# Substitutions in a nanobody against a bacterial four helix bundle protein

The target was a bacterial four helix bundle protein with this sequence: MNKITKFEDLLVWQEAMDLVESTYKIFNSSRDYGFLNQIQRSAVSIPSNIAEGYERQTSKEFVQYLYISKGSCGEYRTQLYISRRLNKIEQENFEFLLNKSQKISAMLVKLIKTRRENFS

The starting nanobody, numbered sequentially along its chain, was: QVQLQESGGGLVQAGGSLRLSCAASGSTAIIQVTGWYRQAPGKEREFVAGIRSFGRTRYADSVKGRFTISRDNDTVYLQMNSLKPEDTAVYYCAASRDSQALSSSEYDYWGQGTQVTVSS

Modelled complex:
């Protein structure tokens, strides 16, 4: 496990950045710009909130931003279900993004638990 | 499905250079990391270099400073400089849906390989 000295070292941040790139690639040809803007914003919010929380002064603030990031995972996942139901995304791509967003959410839960245990 | 095709292998004198290419086709949006592995006769396949989202790279210690991995859309390149006879191997392009893939068993897609031979 690598030493964590910057938010870029966090595995969950790296996974979230990978999700953003995949989201942009998978939806690249969409002409539904309203939906596209929404799902891109939700995807970007995930790593953005991890980074902002990391840069805050206290572990309690970090955890607060990790929960906000987790909320963005839920918003993103809802948008994935909408895109699949409306045939905006192919099944293989949907399953990939769904699984990855769920893994990121689980990683956030684990990180939150670790940081809360270290509030002493 | 993802298909990977390597090219650029050949015979080169020690100290020389080669550039390998790996072209991906099919469902390429789900690729999270692309890398190069190599296998010399009688040896296990070993990691050489990998590249993932936003140009993040990783190298085996044995090639650091001599090899450079890069990506342009769905094509990944391996620039190999200052080649040594011990670099002689079949070089395989590999791709994974898991951005944190570290071992060869975590790579889902493999090319057929391209021979690199470095003569003294």
């Amino acid at each position: 496990m690598n030493k964590i000295t910057k938010f870029e070292d966090l595995l969950v941040w790296q996974e979230a950045m990978d999700l953003v790139e995949s989201t942009y690639k998978i939806f690249n040809s969409s002409r539904d710009y309203g939906f596209l803007n929404q799902i891109q914003r939700s995807a970007v919010s995930i790593p953005s909130n991890i980074a902002e929380g990391y840069e805050r002064q206290t572990s309690k603030e970090f955890v607060q931003y990790l929960y906000i990031s987790k909320g963005s995972c839920g918003e993103y996942r809802t948008q994935l279900y909408i895109s699949r139901r409306l045939n905006k995304i192919e099944q293989e791509n949907f399953e990939f993004l769904l699984n990855k967003s769920q893994k990121i959410s689980a990683m956030l839960v684990k990180l939150i638990k670790t940081r809360r245990e270290n509030f002493s | 499905q993802v298909q990977l095709q390597e090219s650029g292998g050949g015979l080169v004198q020690a100290g020389g250079s080669l550039r390998l290419s790996c072209a991906a086709s099919g469902s390429t949006a789900i690729i999270q990391v692309t890398g190069w592995y190599r296998q010399a006769p009688g040896k296990e396949r070993e990691f050489v270099a990998g590249i993932r989202s936003f140009g993040r790279t990783r190298y085996a210690d044995s090639v650091k400073g001599r090899f450079t991995i890069s990506r342009d859309n769905d094509t990944v390149y391996l620039q190999m400089n200052s080649l040594k006879p011990e670099d002689t191997a079949v070089y395989y392009c590999a791709a994974s849906r898991d951005s944190q893939a570290l071992s060869s068993s975590e790579y889902d897609y493999w090319g057929q390989g391209t021979q690199v031979t470095v003569s003294s």

All structures and effects described here were computed predictions, not measurements.

## The CDR1 and CDR3 loops

The first candidate carried S27N and Q100S, and predicted affinity increased. In CDR1, Ser27 had hydrogen-bonded to target Glu92, whereas Asn27 bonded to neighbouring Asn93. In CDR3, Gln100 had engaged target Glu15, while the smaller Ser100 joined binder Ser99 in bonding to target Lys103. Either rearrangement could have helped, and both substitutions were carried forward as the working design.

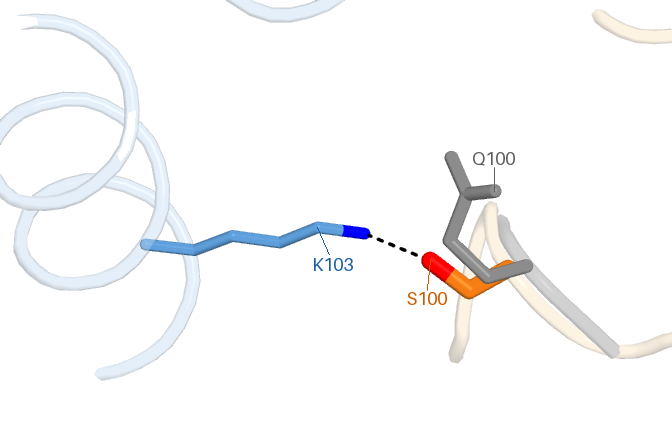
Q100S beside target Lys103, with the old binder laid onto the new pose, the old side chain gray, the new one orange and the target residue blue. These views use one predicted model apiece and draw its polar contacts as dashes; some don't hold up in repeat predictions, and the text doesn't count them.

With I30L, Q32N and S99G added, predicted affinity rose sharply. Leu30 kept isoleucine's contact with target Phe96 and also reached Glu92. Asn32 traded packing against target Phe96 and Lys100 for Asp18, kept the hydrogen bond to Lys100 and added one to Ser22. Gly99 gave up serine's bonds to target Glu15 and Lys103. The smaller residues may have let CDR2 settle closer, since binder Arg52 and Ser53 gained packing against target Asp18. All three substitutions entered the working design.

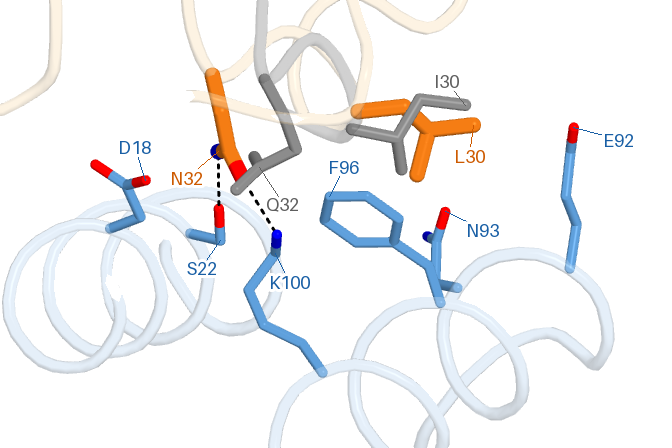
Q32N and I30L among target Asp18, Ser22, Glu92, Phe96 and Lys100.

## CDR2 and the target helix around Asp18

Combining the reversal N32Q with F54L made predicted affinity fall steeply. Gln32 still hydrogen-bonded to target Ser22 and Lys100, but leaned on Phe96 and Lys100 instead of Asp18. In CDR2, Phe54 had covered target Met17, Val20 and Glu21, while leucine reached only Met17, probably because it lacks the ring's broad face. Binder Arg97 also lost its salt bridge to target Glu92. Neither substitution was kept.

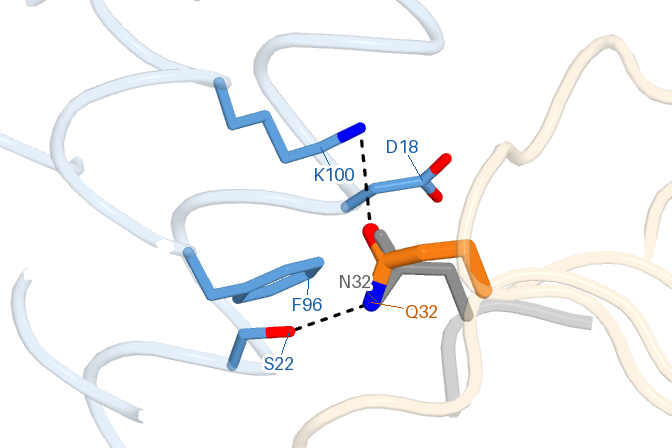
N32Q with target Asp18, Ser22, Phe96 and Lys100.

The next candidate paired F54L with R56Y, and predicted affinity decreased. Leu54 touched target Met17 and Glu21 but missed Val20. Arg56 had lain against target Trp13 and Gln14, bonded to the Gln14 backbone and formed a salt bridge with Asp18; the uncharged tyrosine found no lasting contact. The working design stayed as it was. This milder decrease suggested that N32Q had added to the previous loss, although neither candidate isolated it.

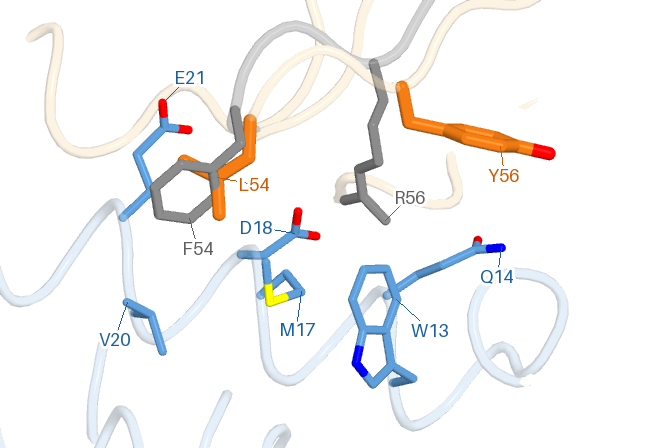
F54L and R56Y beside target Trp13, Gln14, Met17, Asp18, Val20 and Glu21.

Together, S53Y, F54L and G99S were predicted to impair binding severely. Binder Ser53 had fitted against target Asp18 and Glu21, hydrogen-bonding to both the side chain and backbone of Asp18. Tyrosine may have disturbed that close fit just as the adjacent Phe54 ring was removed. The candidate could not be placed reliably on the target, so there were no new contacts to test this idea, and it was dropped.

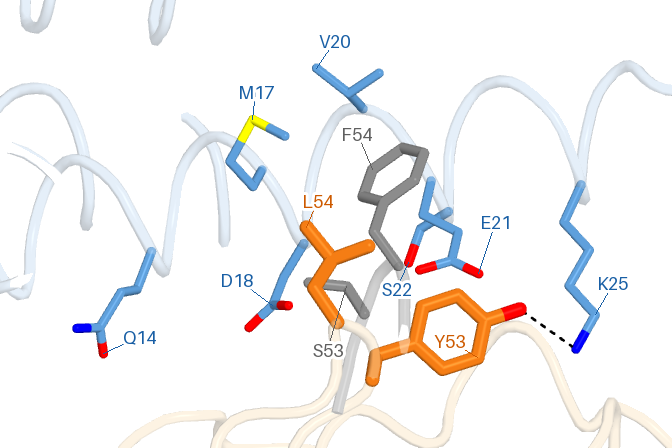
S53Y and F54L near target Met17, Asp18, Val20, Glu21 and Ser22.

R56Y, G99S and S100A brought a large decrease in predicted affinity and were set aside. Of arginine's target contacts, Tyr56 retained only Trp13. Ser99 gained a hydrogen bond to target Asp18, which glycine had merely grazed, but Ala100 lacked the hydroxyl for serine's bond to target Glu15. Binder Phe54 also slipped off target Val20. The new bonding apparently could not offset these losses.

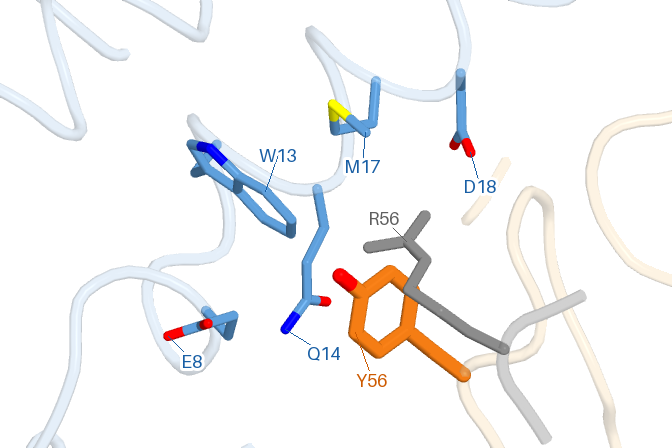
R56Y with target Glu8, Trp13, Gln14, Met17 and Asp18.

When R52F accompanied F54L, predicted affinity fell far below that of the working design. Binder Arg52 had hydrogen-bonded to target Gln14 and formed salt bridges with Glu15 and Asp18. Phenylalanine offers this acidic patch neither charge nor a hydrogen-bond donor. That was a plausible cost, but the modelled complex was too uncertain to show it.

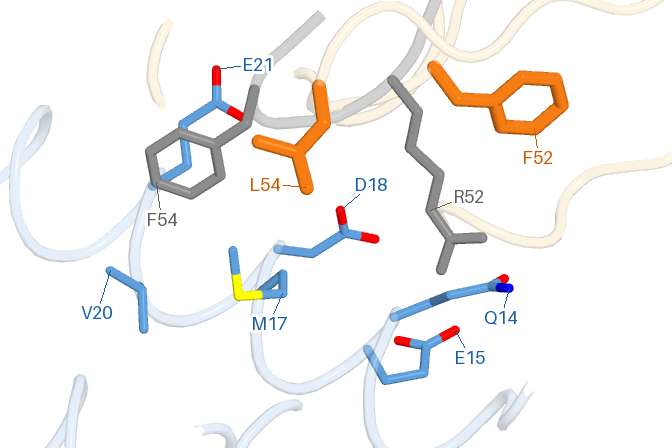
R52F and F54L beside target Gln14, Glu15, Met17, Asp18, Val20 and Glu21.

A candidate bearing I31E and R52Y was predicted to impair binding greatly. Binder Ile31 had only brushed target Lys25, so it had little direct contact to lose. Tyrosine at binder position 52 can donate a hydrogen bond but cannot replace arginine's charge beside target Glu15 and Asp18. No dependable binding arrangement emerged to clarify the cause, and neither substitution was retained.

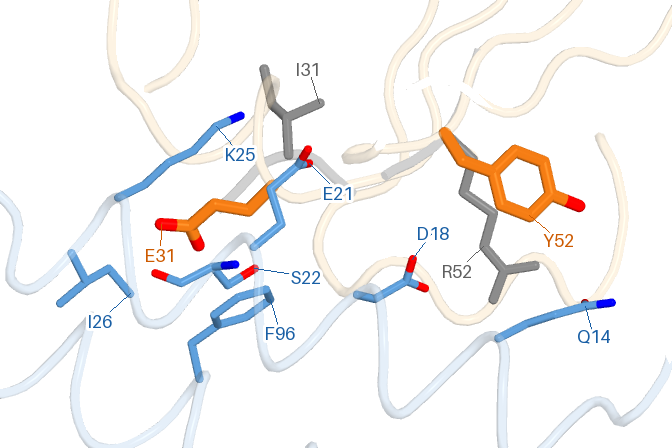
R52Y and I31E laid onto the earlier design's pose, near target Gln14, Asp18, Lys25 and Ile26.

## CDR1, CDR3 and the surface around target Phe96

After A29E and S53P were introduced into the working design, predicted affinity decreased sharply. Binder Ala29 had rested on target Ile26, a nonpolar partner that would probably suit a larger, charged glutamate poorly. Proline restricts the backbone and lacks the hydroxyl that binder Ser53 offered target Asp18. These explanations remained tentative because the nanobody's position was unresolved, and the pair was discarded.

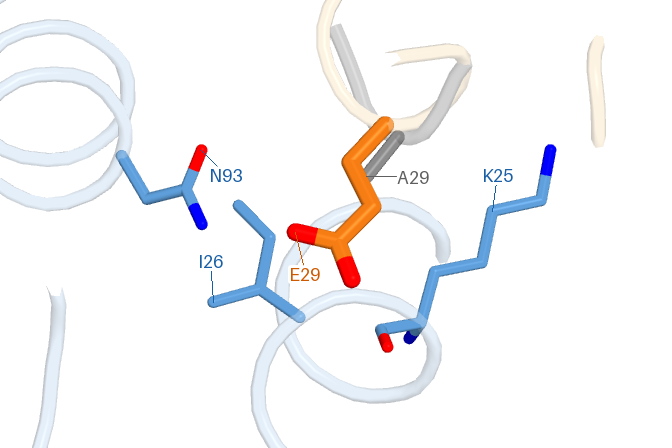
A29E laid onto the earlier design's pose, with target Lys25, Ile26 and Asn93.

The glycine substitutions L30G and S100G caused a steep fall in predicted affinity. Leu30 had packed against target Glu92 and Phe96, whereas Gly30 scarcely reached Phe96. Gly100 still hydrogen-bonded to target Glu15, using its backbone. Lost nonpolar packing was therefore the more visible cost, though both glycines may also have loosened their loops. Neither was adopted.

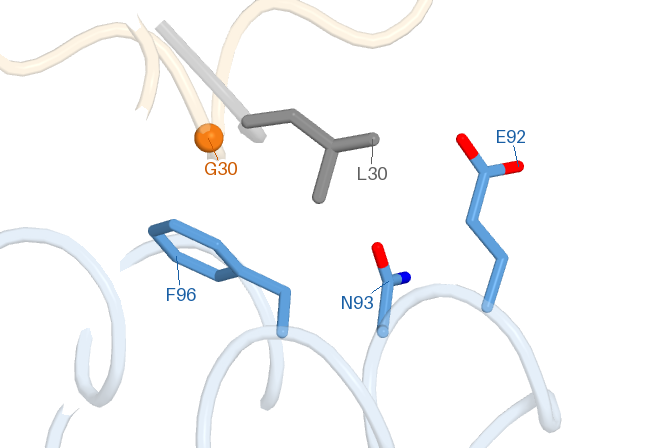
L30G opposite target Glu92, Asn93 and Phe96.

A29S, L30K and D98E came next and were predicted to weaken binding substantially. The CDR1 changes put polar or charged groups where alanine and leucine had met target Ile26 and Phe96. Glu98 preserved the charge with which binder Asp98 had paired with target Lys103, but on a longer side chain. Disruption of the nonpolar patch seemed likely, although this rejected candidate gave no trustworthy pose to inspect.

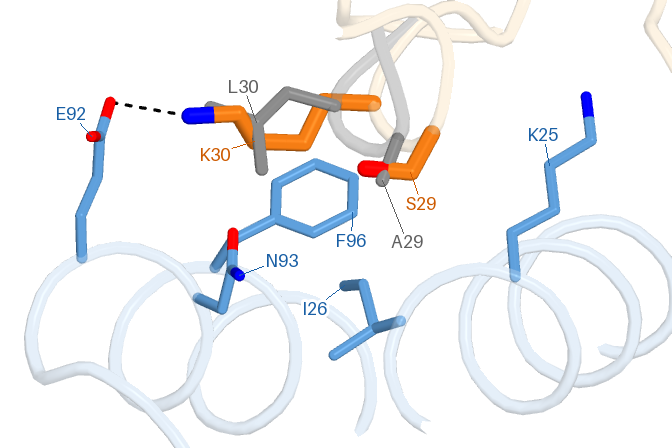
A29S and L30K near target Lys25, Ile26, Glu92, Asn93 and Phe96.

With N32H, D98I and S100L, predicted affinity fell markedly. Binder Asn32 had bonded to target Ser22 and Lys100, while binder Asp98 and Ser100 had engaged target Lys103 and Glu15, respectively. Bulkier replacements, nonpolar in the case of CDR3, probably suited these polar partners poorly. Their contacts could not be assigned with confidence, and the working design was unchanged.

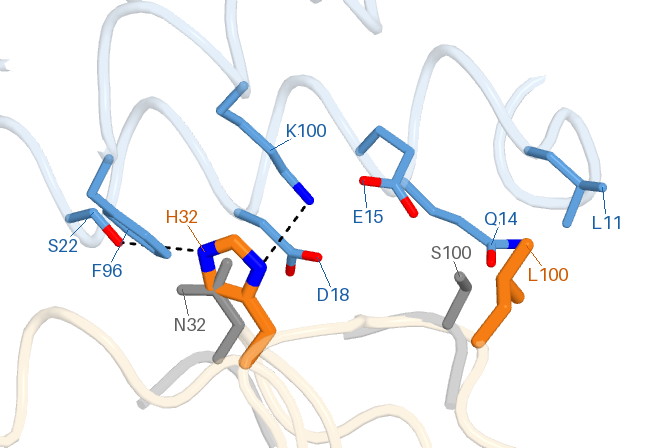
N32H and S100L among target Glu15, Asp18, Ser22, Phe96 and Lys100.

Changing consecutive CDR3 residues through D98S, G99S and S100A greatly decreased predicted affinity. Ser98 replaced aspartate's like-charge approach to target Glu15 with a hydrogen bond, but surrendered the salt bridge to Lys103. Ser99 bonded to target Asp18, and Ala100 only skimmed target Leu11 and Glu15. Meanwhile, binder Arg52 lost its salt bridges to target Glu15 and Asp18, suggesting that local gains came at the neighbouring loop's expense. None of the changes was kept.

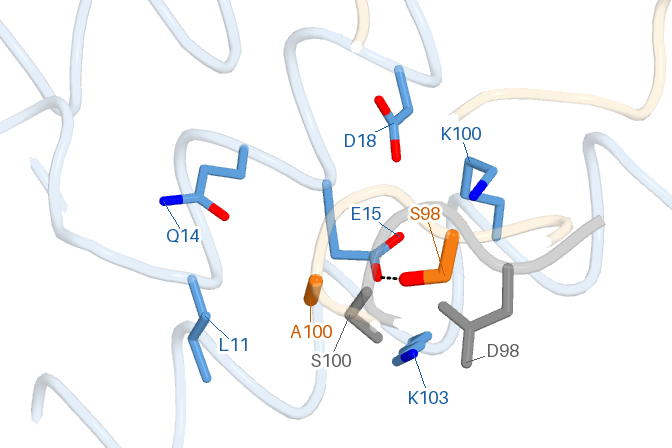
D98S and S100A with target Leu11, Glu15, Asp18, Lys100 and Lys103.

## The centre and edges of the interface

The combination of N27S, T34M and F54I was predicted to impair binding strongly. Ser27 lost asparagine's hydrogen bond to target Asn93, and binder position 34 had no persistent target contact before or after. Ile54 met target Gln14 and Met17 but not Val20 or Glu21, and binder Ser53 lost packing too. Like leucine, isoleucine seemed a poor stand-in for the ring, and the candidate was not pursued.

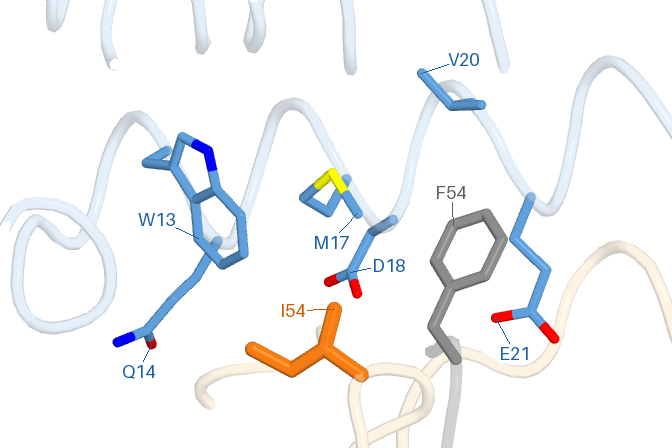
F54I beside target Gln14, Met17, Val20 and Glu21.

For L30I with D98F, the result was a large fall in predicted affinity. Ile30 held on to target Phe96 but lost leucine's contact with Glu92. Phe98 lay against target Lys103 without aspartate's salt bridge, and the bridge from binder Arg97 to target Glu92 also disappeared. Nonpolar contact apparently did not make up for the lost charge pairing, so Leu30 and Asp98 stayed in the working design.

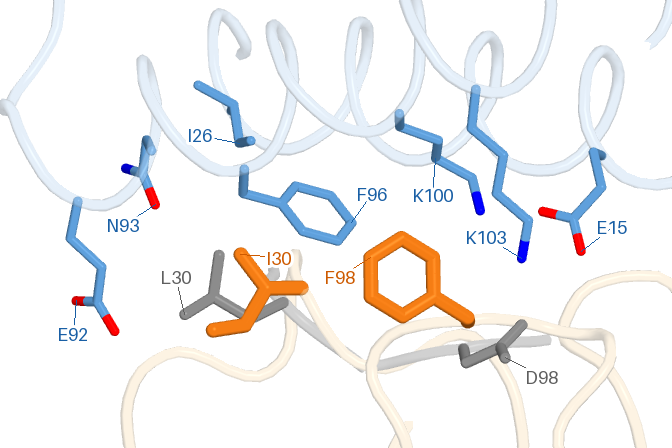
L30I and D98F with target Glu15, Glu92, Phe96 and Lys103.

N27H and G99H were then tried, and predicted affinity decreased steeply. His27 lost the bond to target Asn93 and made only glancing contact with Glu92. His99 made more contact than glycine had, bonding to target Glu15 and touching Lys103. However, binder Ala29 left target Ile26, and binder Arg97 lost its salt bridge to target Glu92. Accommodating the histidines may have shifted the loops, and neither was carried forward.

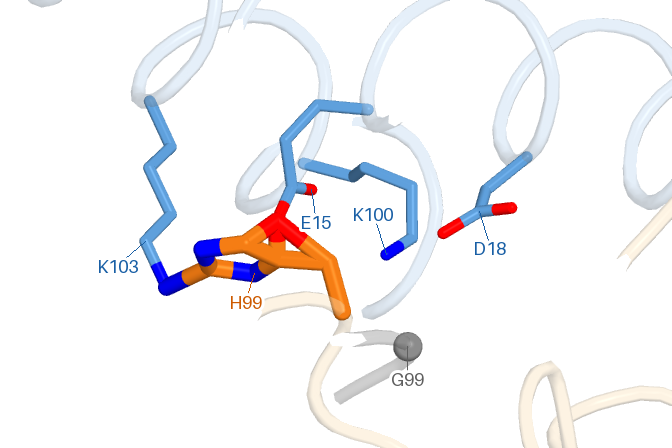
G99H among target Glu15, Asp18, Lys100 and Lys103.

Another candidate combined N27S, F54I and D98T, and its predicted affinity fell far short of the working design's. It altered the residues that had bonded to target Asn93, covered Met17, Val20 and Glu21, and paired with Lys103. Weakening several separate anchors could account for the result, but the predicted placement was too doubtful to reveal which mattered.

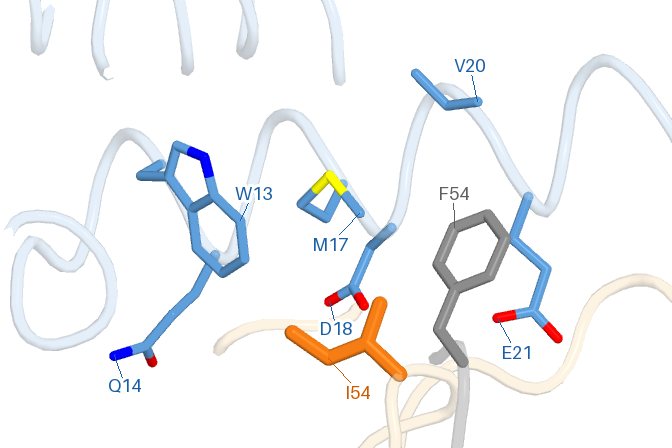
F54I near target Trp13, Gln14, Met17, Asp18, Val20 and Glu21.

S53R and F54Y together were predicted to impair binding severely. Arg53 added salt bridges to target Asp18 and Glu21 and a hydrogen bond to Ser22. Tyr54 lay against target Met17, Asp18 and Glu21 and bonded to Glu21, but missed Val20. Binder Asn32 lost its own bond to target Ser22, and binder Arg52 lost packing. The contacts did not readily explain so large a loss, though crowding of these neighbours was possible. The pair was rejected.

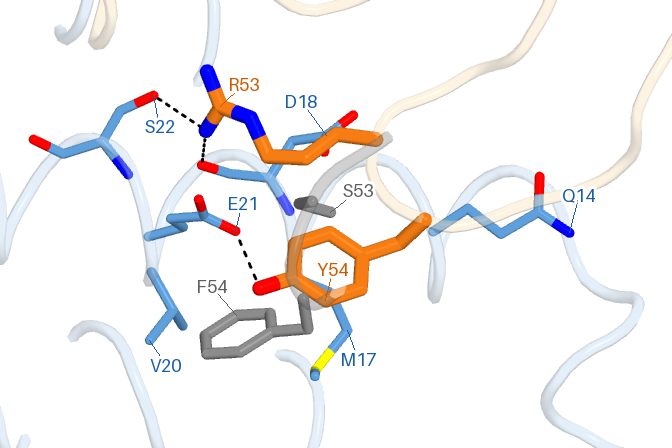
S53R and F54Y against target Met17, Asp18, Val20, Glu21 and Ser22.

When N27S was paired with R56Y, predicted affinity fell sharply. Ser27 did not maintain the bond to target Asn93. Tyr56 touched target Glu8 and Gln14 and hydrogen-bonded to Asp9, but arginine's salt bridge to Asp18 was gone. Although binder Phe54 gained contacts, its neighbours Arg52 and Ser53 stopped packing against target Asp18, suggesting a less favourable seating of CDR2. The working design was retained.

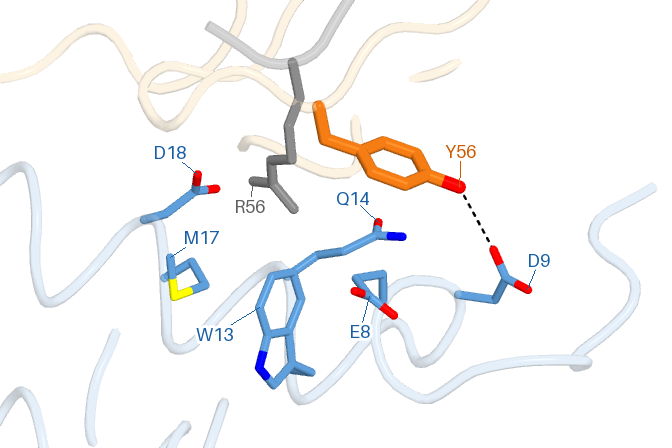
R56Y with target Glu8, Asp9, Trp13, Gln14 and Asp18.

## The whole interface

The best design came from the second candidate and carried S27N, I30L, Q32N, S99G and Q100S. Its predicted affinity was far above that of the starting nanobody, and its interface was modelled with confidence.

Its sequence was: QVQLQESGGGLVQAGGSLRLSCAASGNTALINVTGWYRQAPGKEREFVAGIRSFGRTRYADSVKGRFTISRDNDTVYLQMNSLKPEDTAVYYCAASRDGSALSSSEYDYWGQGTQVTVSS

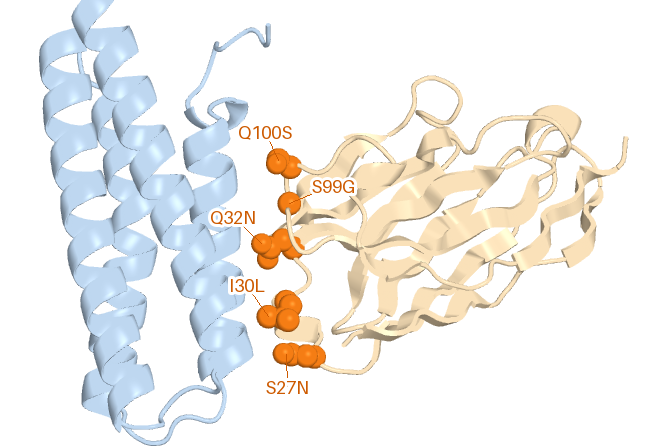
The whole final complex, with the target pale blue, the binder pale orange and the side chains that differ from the start as orange spheres.

Because substitutions were always made in groups, preferences at single positions were inferences. In CDR2, the predictions favoured positive charge at Arg52 and Arg56, both paired with target Asp18 and the former also with Glu15. They favoured a small hydrogen-bonding Ser53 and a Phe54 ring spanning target Met17, Val20 and Glu21.

In CDR1, they favoured nonpolar Ala29 and Leu30 against target Ile26 and Phe96, with Asn27 bonding to target Asn93 and Asn32 linking target Ser22 and Lys100. In CDR3, the preferred pattern was Arg97 and Asp98 paired with target Glu92 and Lys103, followed by a compact Gly99 and a Ser100 that bonded to target Glu15.

The predictions argued against aromatic replacements for the CDR2 arginines, aliphatic replacements for binder Phe54, charge at binder positions 29 and 30, removal of the charge at 98, and added bulk at 32, 53 or 99. New hydrogen bonds and salt bridges were not enough on their own: the favoured design kept all three loops engaged, with CDR2 seated closely around target Asp18.